# Mutational analysis of a nanobody designed against a Lactobacillus protein

The target is a substrate-binding domain-containing protein from Lactobacillus.

Target sequence: MGRKKKIIIIAGAKEDYYPISDRIKGMIRVFNTFDSKFDLRSLSASDSIIAKKIAILQFLKDDKYDAICCTDDITALLAKECADYLGKVPLITGFDGSHLIQSLFPNLISARQHTKEIAELMCDLLLRQINDPSVSLESVYTLPVSLINQN

Starting nanobody, numbered sequentially along the chain: EVQLQASGGGFVQPGGSLRLSCAASGYISSRTDMGWFRQAPGKEREFVSAIDGGSGSTTYYADSVKGRFTISRDNSKNTVYLQMNSLRAEDTATYYCAPTIILDGGRAIGDFGYWGQGTQVTVSS

Modelled complex:
């Protein structure tokens, strides 16, 4: 595989509605499989945007990274701004596939959830339960995501 | 592969002290946020302490251990330490170290599938 890659995982989004720990668990599993070195650093959800940028600047000064893996697109945008300021060009990934963030960071690699299809499924399952309370539903439903990569 | 070696446990009387070490090697770099967790028999694993991946100047503690335990790190050795003082019977547990997300409100998550074997701490008369 060539030399080991050094990666920083930045945990930026700490809102309860996203499974941040599952995203990080998946990243770590892949990096262990490919023998890639990583750091894991956290941002405070209560910090201002400026405070988050200051923290990311320090993270990127602490070591040299080939890639920055962010738990969300907003954190990825901040990481891009910090890397640009430092004259660095790591690969940067996010999560969400936000159209707004894609307009600001067109070559961000991100996973887009299909929110319309999610809402349609949730409403369909709700109506099935209302119409037949004895219906047996799955405990987990899996919908595909799209990988957004405009590079 | 992630390799986490927790050590330094043992048998100690109430009021005694132990110092735990966690050496991380392989894929976990020295700038990772790290934490200590513990699990007593029949209980869920609980957070004990965490330390930031930078200078180690930001530390976090569960309320049950504040003032008694001190977390520190030596980034040149990729090692995190937990100094445990004034030990009590309720501190008896297997102690684990892990890469950790530090959340607001003194919470932390380390459940990424890489707990290792841990080190046993037993506090008894």
């Amino acid at each position: 595989m060539g030399r080991k890659k050094k990666i920083i995982i930045i945990a930026g989004a700490k809102e309860d509605y996203y499974p941040i720990s599952d995203r990080i668990k998946g990243m770590i599993r892949v990096f262990n499989t490919f023998d890639s070195k990583f750091d894991l650093r956290s941002l405070s959800a209560s910090d201002s945007i400026i405070a988050k940028k200051i923290a990311i600047l320090q993270f990127l000064k602490d070591d040299k990274y080939d890639a920055i893996c962010c738990t969300d697109d907003i954190t990825a945008l901040l990481a891009k701004e910090c890397a640009d300021y430092l004259g660095k060009v790591p690969l940067i990934t996010g999560f969400d596939g936000s159209h707004l963030i894609q307009s600001l960071f067109p070559n961000l690699i991100s996973a887009r959830q299909h929110t319309k299809e999610i809402a349609e499924l949730m409403c369909d399952l709700l109506l099935r339960q209302i119409n037949d309370p004895s219906v047996s539903l799955e405990s987990v439903y899996t919908l595909p995501v799209s990988l957004i990569n405009q590079n | 592969e992630v390799q986490l070696q927790a050590s330094g446990g043992g048998f100690v009387q109430p009021g005694g002290s132990l110092r735990l070490s966690c050496a991380a090697s392989g894929y976990i770099s020295s700038r990772t946020d790290m934490g200590w967790f513990r699990q007593a028999p029949g209980k869920e694993r609980e957070f004990v302490s965490a330390i930031d991946g930078g200078s180690g100047s930001t530390t976090y503690y569960a309320d049950s251990v504040k003032g008694r335990f001190t977390i520190s790190r030596d980034n040149s050795k990729n090692t995190v330490y937990l100094q445990m003082n004034s030990l009590r019977a309720e501190d008896t547990a297997t102690y684990y170290c892990a890469p950790t997300i530090i959340l607001d409100g003194g919470r932390a998550i380390g459940d990424f599938g890489y707990w290792g074997q841990g080190t046993q701490v037993t506090v008894s008369s």

All target–binder structures are computer models, and the binding outcomes drawn from them are predictions, not measurements.

(1) The first candidate combines Tyr27Phe in the binder's CDR1 loop with Asp52Val in CDR2, and the modelled interaction gets much weaker. In the starting design, Tyr27 lies against target Asn32, Ser36 and Phe38 and hydrogen-bonds to target Asp35, while binder Asp52 grazes target Arg41. The mutations remove a hydroxyl and a negative charge, but no reliable complex emerges to show which loss matters. The starting design remains the template, the best design so far.

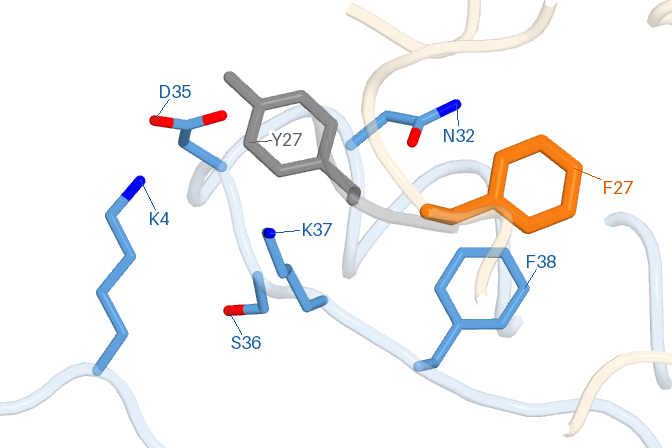
Tyr27Phe is shown with the old side chain in gray, the new one in orange and target residues, including Asn32, Asp35 and Phe38, in blue. Dashes in these pictures mark polar contacts in a single prediction; the discussion ignores those that don't recur across predictions.

(2) Ile28Val and Thr32Ser, both in CDR1, are together expected to enhance affinity. Binder Val28 still rests on target Phe38. Ser32 keeps threonine's hydrogen bond to the backbone of target Leu40, and now also contacts target Asp39, bonding to it through its own main chain. The smaller side chains may let the loop settle closer to this target strand. Both mutations enter the template.

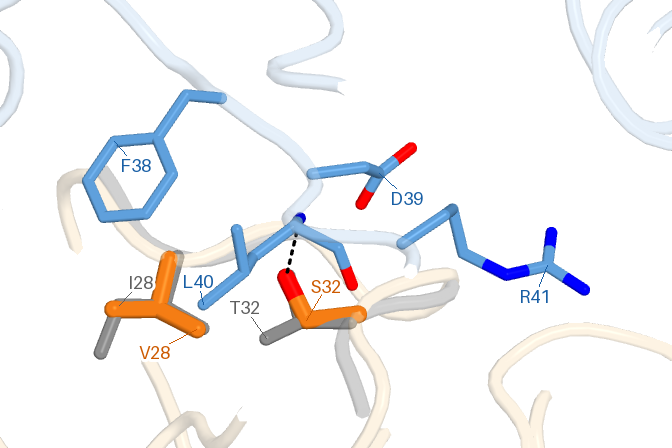
Thr32Ser and Ile28Val appear with target Phe38, Asp39, Leu40 and Arg41.

(3) With Tyr27Gln in CDR1 and Gly54Leu in CDR2, the candidate comes out behind in the prediction. Gln27 reproduces tyrosine's contacts, Leu54 reaches target Gln58 and Phe59, and binder Leu103 meets target Tyr17. However, binder Ser29 loses its hydrogen bond to target Lys6, and binder Arg31 lets go of target Asp39. These CDR1 losses may outweigh the added packing, and the template is unchanged.

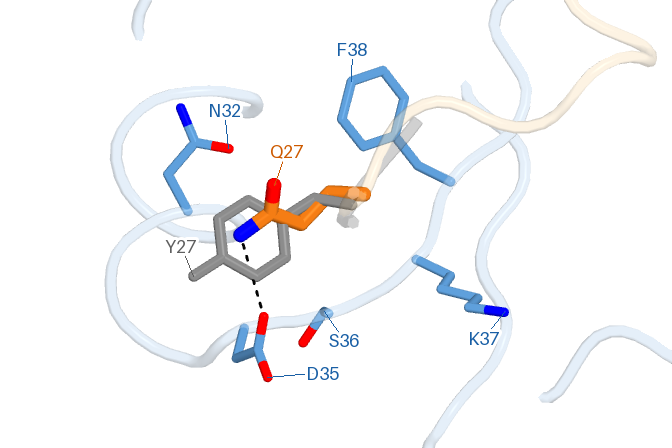
Tyr27Gln is drawn with target Asn32, Asp35, Ser36 and Phe38.

(4) Arg31Tyr in CDR1, paired with Ile102Leu in CDR3, is predicted to be very damaging. Leu102 preserves the main-chain hydrogen bond to target Ser42. Tyr31 still touches target Asp39 but lacks arginine's main-chain bond to it and its contact with target Asp62. Binder Ser29 and Ser32 also lose bonds to target Lys6 and Asp39, respectively. A positive side chain plausibly suits the two aspartates better than an aromatic ring does. Neither mutation is kept.

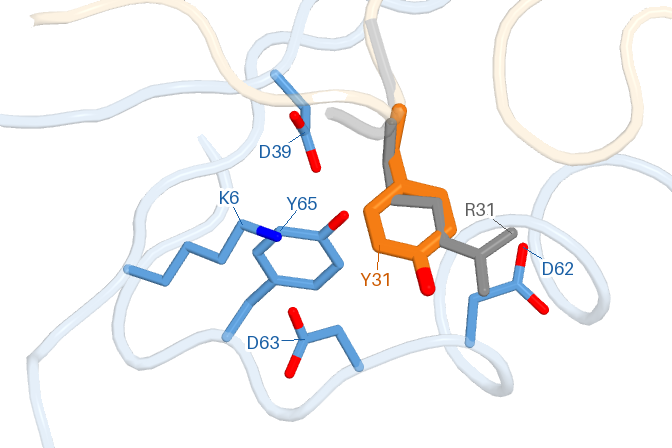
Arg31Tyr is shown among target Lys6, Asp39, Asp62, Asp63 and Tyr65.

(5) The adjacent CDR1 mutations Arg31Leu and Ser32Arg are expected to reduce affinity sharply, and the candidate cannot be placed on the target with confidence. Leucine removes the positive charge beside target Asp39 and Asp62, while arginine may be too large where serine bonds to the backbone of target Leu40. The template stands.

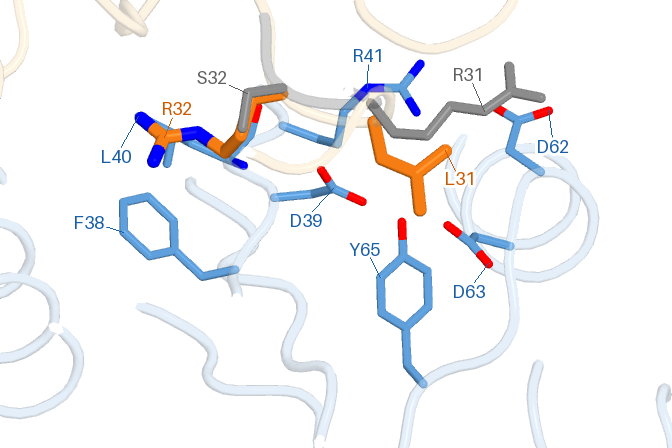
Arg31Leu and Ser32Arg are overlaid on the template's pose, with target Asp39, Leu40, Arg41 and Asp62.

(6) Ser32Asn in CDR1 and Ile101Thr in CDR3 put the candidate far behind in the prediction, with no dependable binding geometry. In the template, Ile101 covers a hydrophobic patch formed by target Ala11, Ile24 and Leu40. The smaller, polar threonine probably covers it poorly, and asparagine may crowd serine's place against the target strand. Both are discarded.

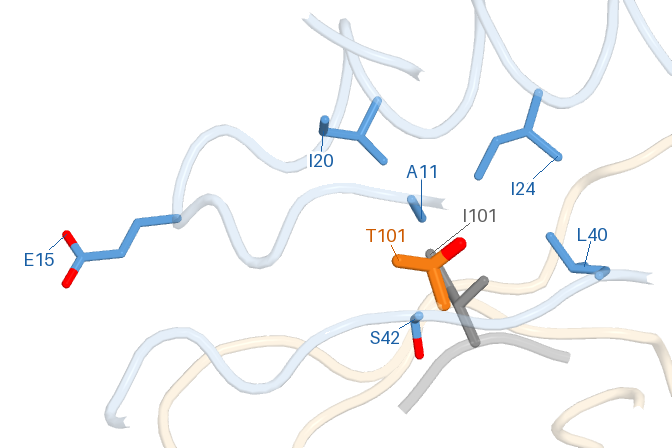
Ile101Thr appears with target Ala11, Ile20, Ile24, Leu40 and Ser42.

(7) When Asp33Asn in CDR1 is combined with Ile109Arg in CDR3, the modelled interaction gets stronger. Asn33 trades aspartate's salt bridge with target Arg41 for a hydrogen bond, keeps its backbone pairing with target Leu40, and still bonds to target Ser42, though no longer to its backbone. Binder residue 109 stays peripheral, brushing target Tyr17 instead of Ser21. Elsewhere, binder Tyr27, Pro99 and Ile101 gain contacts with target Ile28, Phe38 and Ser42, respectively, while Tyr27 loses its backbone pairing with Phe38 and binder Ser29 its bond to target Lys6. The benefit may lie in this repacking and cannot be assigned to either mutation alone. Both join the template.

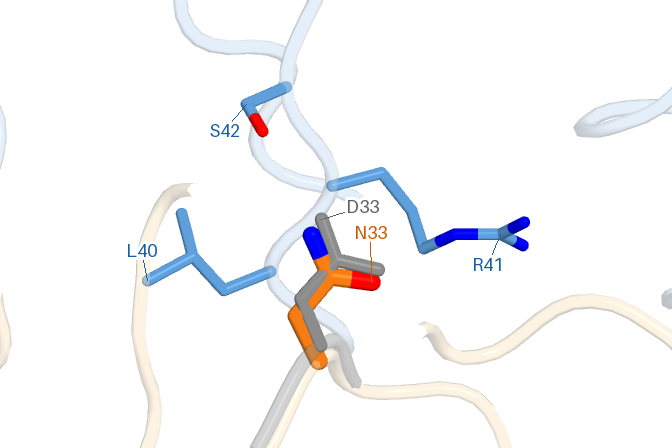
Asp33Asn is drawn with target Leu40, Arg41 and Ser42.

(8) The CDR3 pair Pro99His and Asp104Glu is predicted to be severely harmful and yields no trustworthy complex. In the template, Pro99 sits against target Phe38 and Leu40, and Asp104 hydrogen-bonds to the target loop of Ser44, Ala45 and Ser46. Histidine may fit the nonpolar contact badly, and glutamate may hold its carboxylate too far out for the loop. Neither is retained.

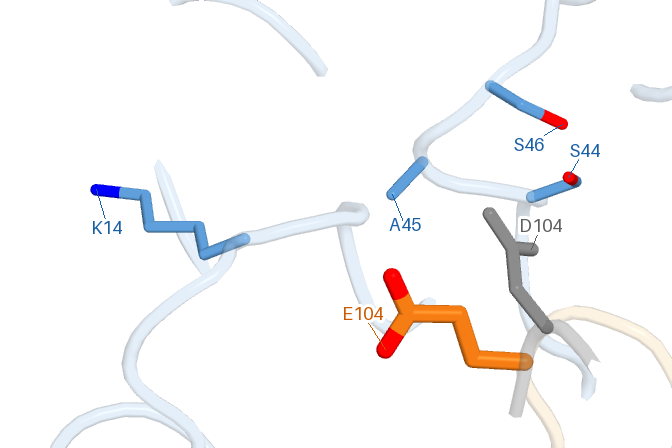
Asp104Glu is superimposed on the template's pose, with target Lys14, Ser44, Ala45 and Ser46.

(9) Ser32Val in CDR1 and Phe112Thr in CDR3 make the modelled interaction far weaker, leaving the binder's position uncertain. Phe112 spans Ser21, Ile24 and Ile28 on a target helix and Leu40 on the strand, a surface that threonine is probably too small to cover. Valine also lacks the hydroxyl through which Ser32 bonds to the target backbone. The template is unchanged.

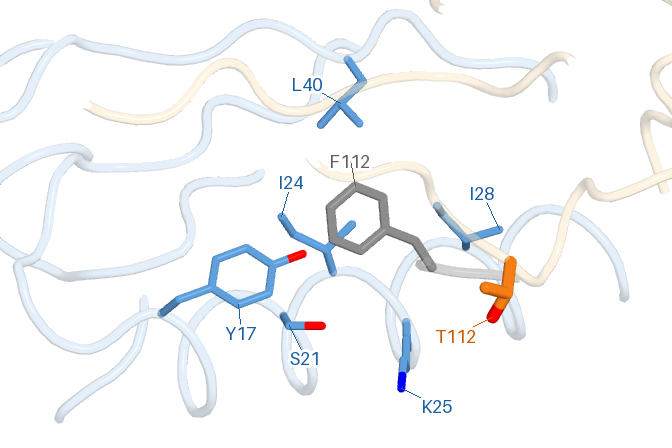
Phe112Thr is laid onto the template's pose, with target Ser21, Ile24, Ile28 and Leu40.

(10) A candidate carrying Gly54Leu in CDR2 and Asp111Leu in CDR3 comes out far behind in the prediction and has no reliable placement. Gly54 only skims target Arg41 and Asp62, as Asp111 does target Ser21 and Lys25. Such light contacts do not explain so large an effect. Both mutations are dropped.

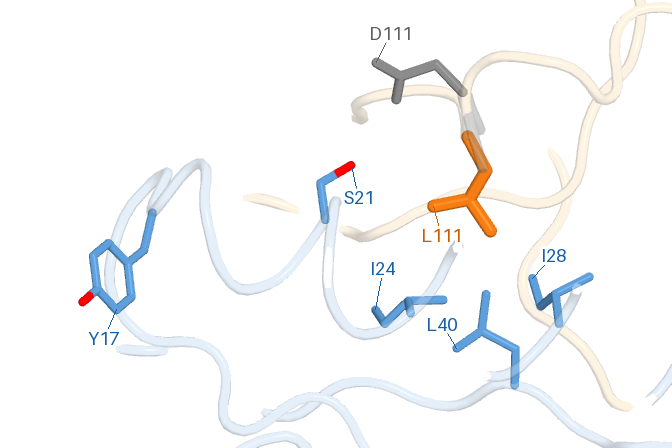
Asp111Leu is shown with target Tyr17, Ser21, Ile24 and Ile28.

(11) Gly53Gln in CDR2 with Asp104Leu in CDR3 is expected to reduce affinity greatly, and no convincing complex forms. Gly53 has only marginal contact with target Arg41 and Asp62. A leucine side chain cannot replace the hydrogen bonds from Asp104 to target Ser44, Ala45 and Ser46, which is a plausible cause, although replacing glycine could also distort CDR2. The template stays.

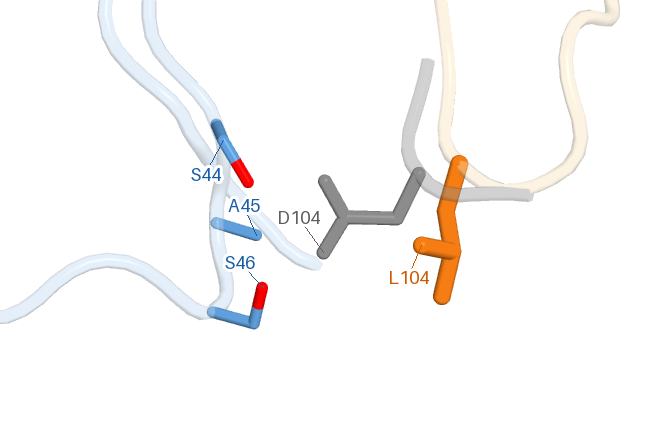
Asp104Leu is overlaid on the template's pose, with target Ser44, Ala45 and Ser46.

(12) Together, Ser32Gly and Asn33Leu in CDR1 are predicted to be highly damaging, and the binding mode is unresolved. The template's side chains here hydrogen-bond along the target strand at Leu40, Arg41 and Ser42. Glycine and leucine offer no equivalent polar groups, which probably loosens the loop's hold. Neither is carried forward.

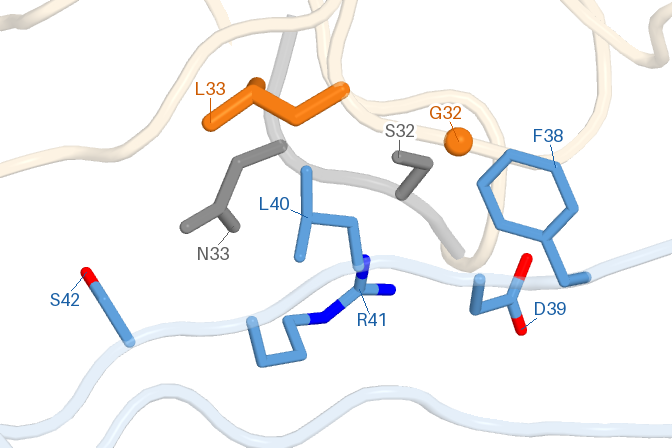
Asn33Leu and Ser32Gly appear with target residues Phe38 through Ser42.

(13) With Gly26Ile and Ser32Asn in CDR1, the modelled interaction gets much weaker, and its geometry becomes unreliable. Gly26 makes only glancing contact with target Lys37, whereas Ser32 is bonded to target Asp39 and Leu40. This second setback involving Ser32Asn suggests that room is limited there, though neither candidate tests it alone. The template is retained.

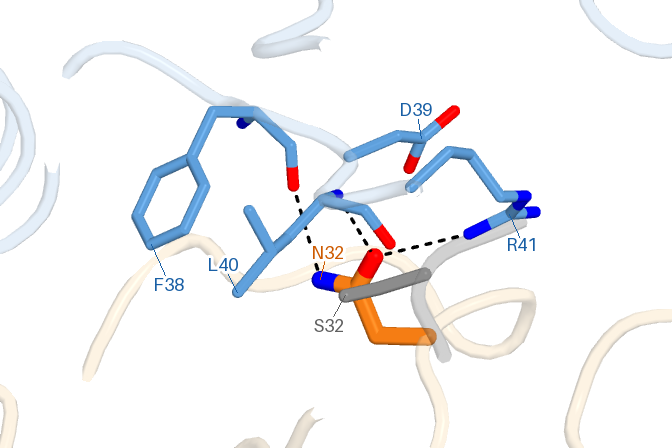
Ser32Asn is drawn with target Phe38, Asp39, Leu40 and Arg41.

(14) The CDR1 mutations Tyr27Ile and Asn33Gln are predicted to be tolerated, with no clear gain. Ile27 keeps contact with target Asn32 and Phe38, exchanges target Ile28 for Phe31, Asp35 and Ser36, and restores backbone pairing with Phe38. Gln33 still bonds to target Leu40 and Ser42 but now only rests against Arg41. Other hydrogen bonds come and go, including a new one from binder Ser29 to target Lys6 and a lost one from binder Arg31 to target Asp62. The changes appear to balance, and the template stays.

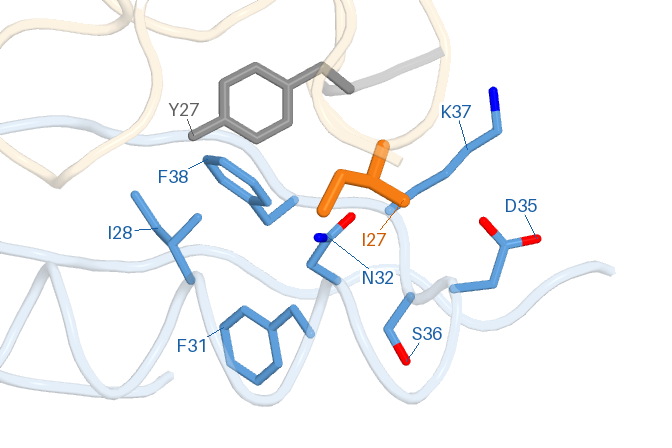
Tyr27Ile is shown with target Ile28, Phe31, Asn32, Asp35 and Phe38.

(15) Gly56Val in CDR2 and Thr100Ser in CDR3 come out about level with the template in the prediction. Binder residue 56 has no persistent target contact in either form, and residue 100 only brushes target Leu40, which may explain the tolerance. Binder Ser55 gains a hydrogen bond to target Asp62, and binder Tyr27 shifts its contacts, without net benefit. Neither mutation is adopted.

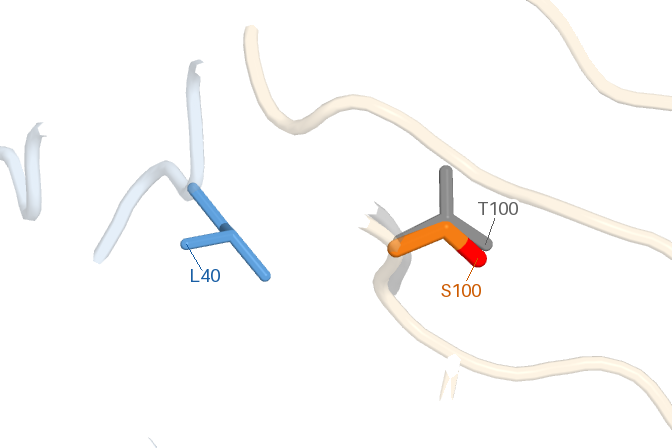
Thr100Ser appears with target Leu40.

(16) Asn33Ile in CDR1 and Ile101Gln in CDR3 are expected to reduce affinity substantially. Ile33 loses all of asparagine's hydrogen bonds to target Leu40, Arg41 and Ser42, and Gln101 gives up isoleucine's close packing against target Leu40 and Ser42. A new salt bridge between binder Asp52 and target Arg41 does not compensate. The pair seems to put a nonpolar group at a polar site and a polar group at a largely nonpolar one, and it is rejected.

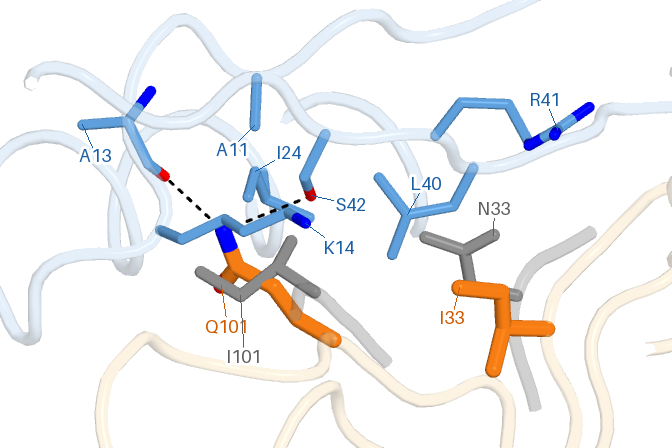
Ile101Gln and Asn33Ile are drawn with target Ala11, Ile24, Leu40, Arg41 and Ser42.

The best design overall is candidate 7, which carries Ile28Val, Thr32Ser, Asp33Asn and Ile109Arg. It comes out far ahead of the starting nanobody in the prediction, with a confidently modelled interface.

Final sequence: EVQLQASGGGFVQPGGSLRLSCAASGYVSSRSNMGWFRQAPGKEREFVSAIDGGSGSTTYYADSVKGRFTISRDNSKNTVYLQMNSLRAEDTATYYCAPTIILDGGRARGDFGYWGQGTQVTVSS

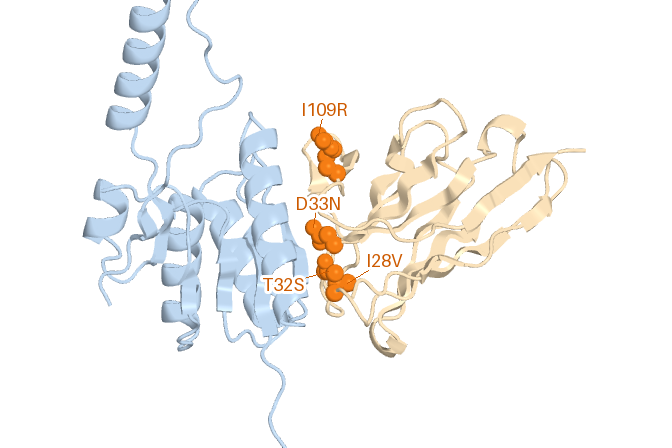
The final complex shows the target in pale blue and the binder in pale orange, with side chains that differ from the start as orange spheres.

The predictions favor a binder whose CDR1 runs closely along target Phe38 to Ser42, held largely by hydrogen bonds involving the backbone. The preferred binder residues are a compact valine at 28, arginine at 31 beside the target's aspartates, a small serine at 32, and a hydrogen-bonding amide at 33, where a salt bridge is not required. Position 27 can contact target Asn32 and Phe38 with either tyrosine or isoleucine.

In CDR3, the models favor nonpolar Pro99, Ile101 and Phe112 around target Leu40 and the neighboring helix, and the short carboxylate of Asp104 at the target's Ser44 to Ser46 loop. Because all mutations come in pairs, these preferences are inferences. The predictions argue against enlarging binder Ser32 or removing its hydroxyl, removing the charge at 31, placing hydrophobic side chains at 33 or 104, lengthening Asp104, and introducing polar side chains at 99, 101 or 112.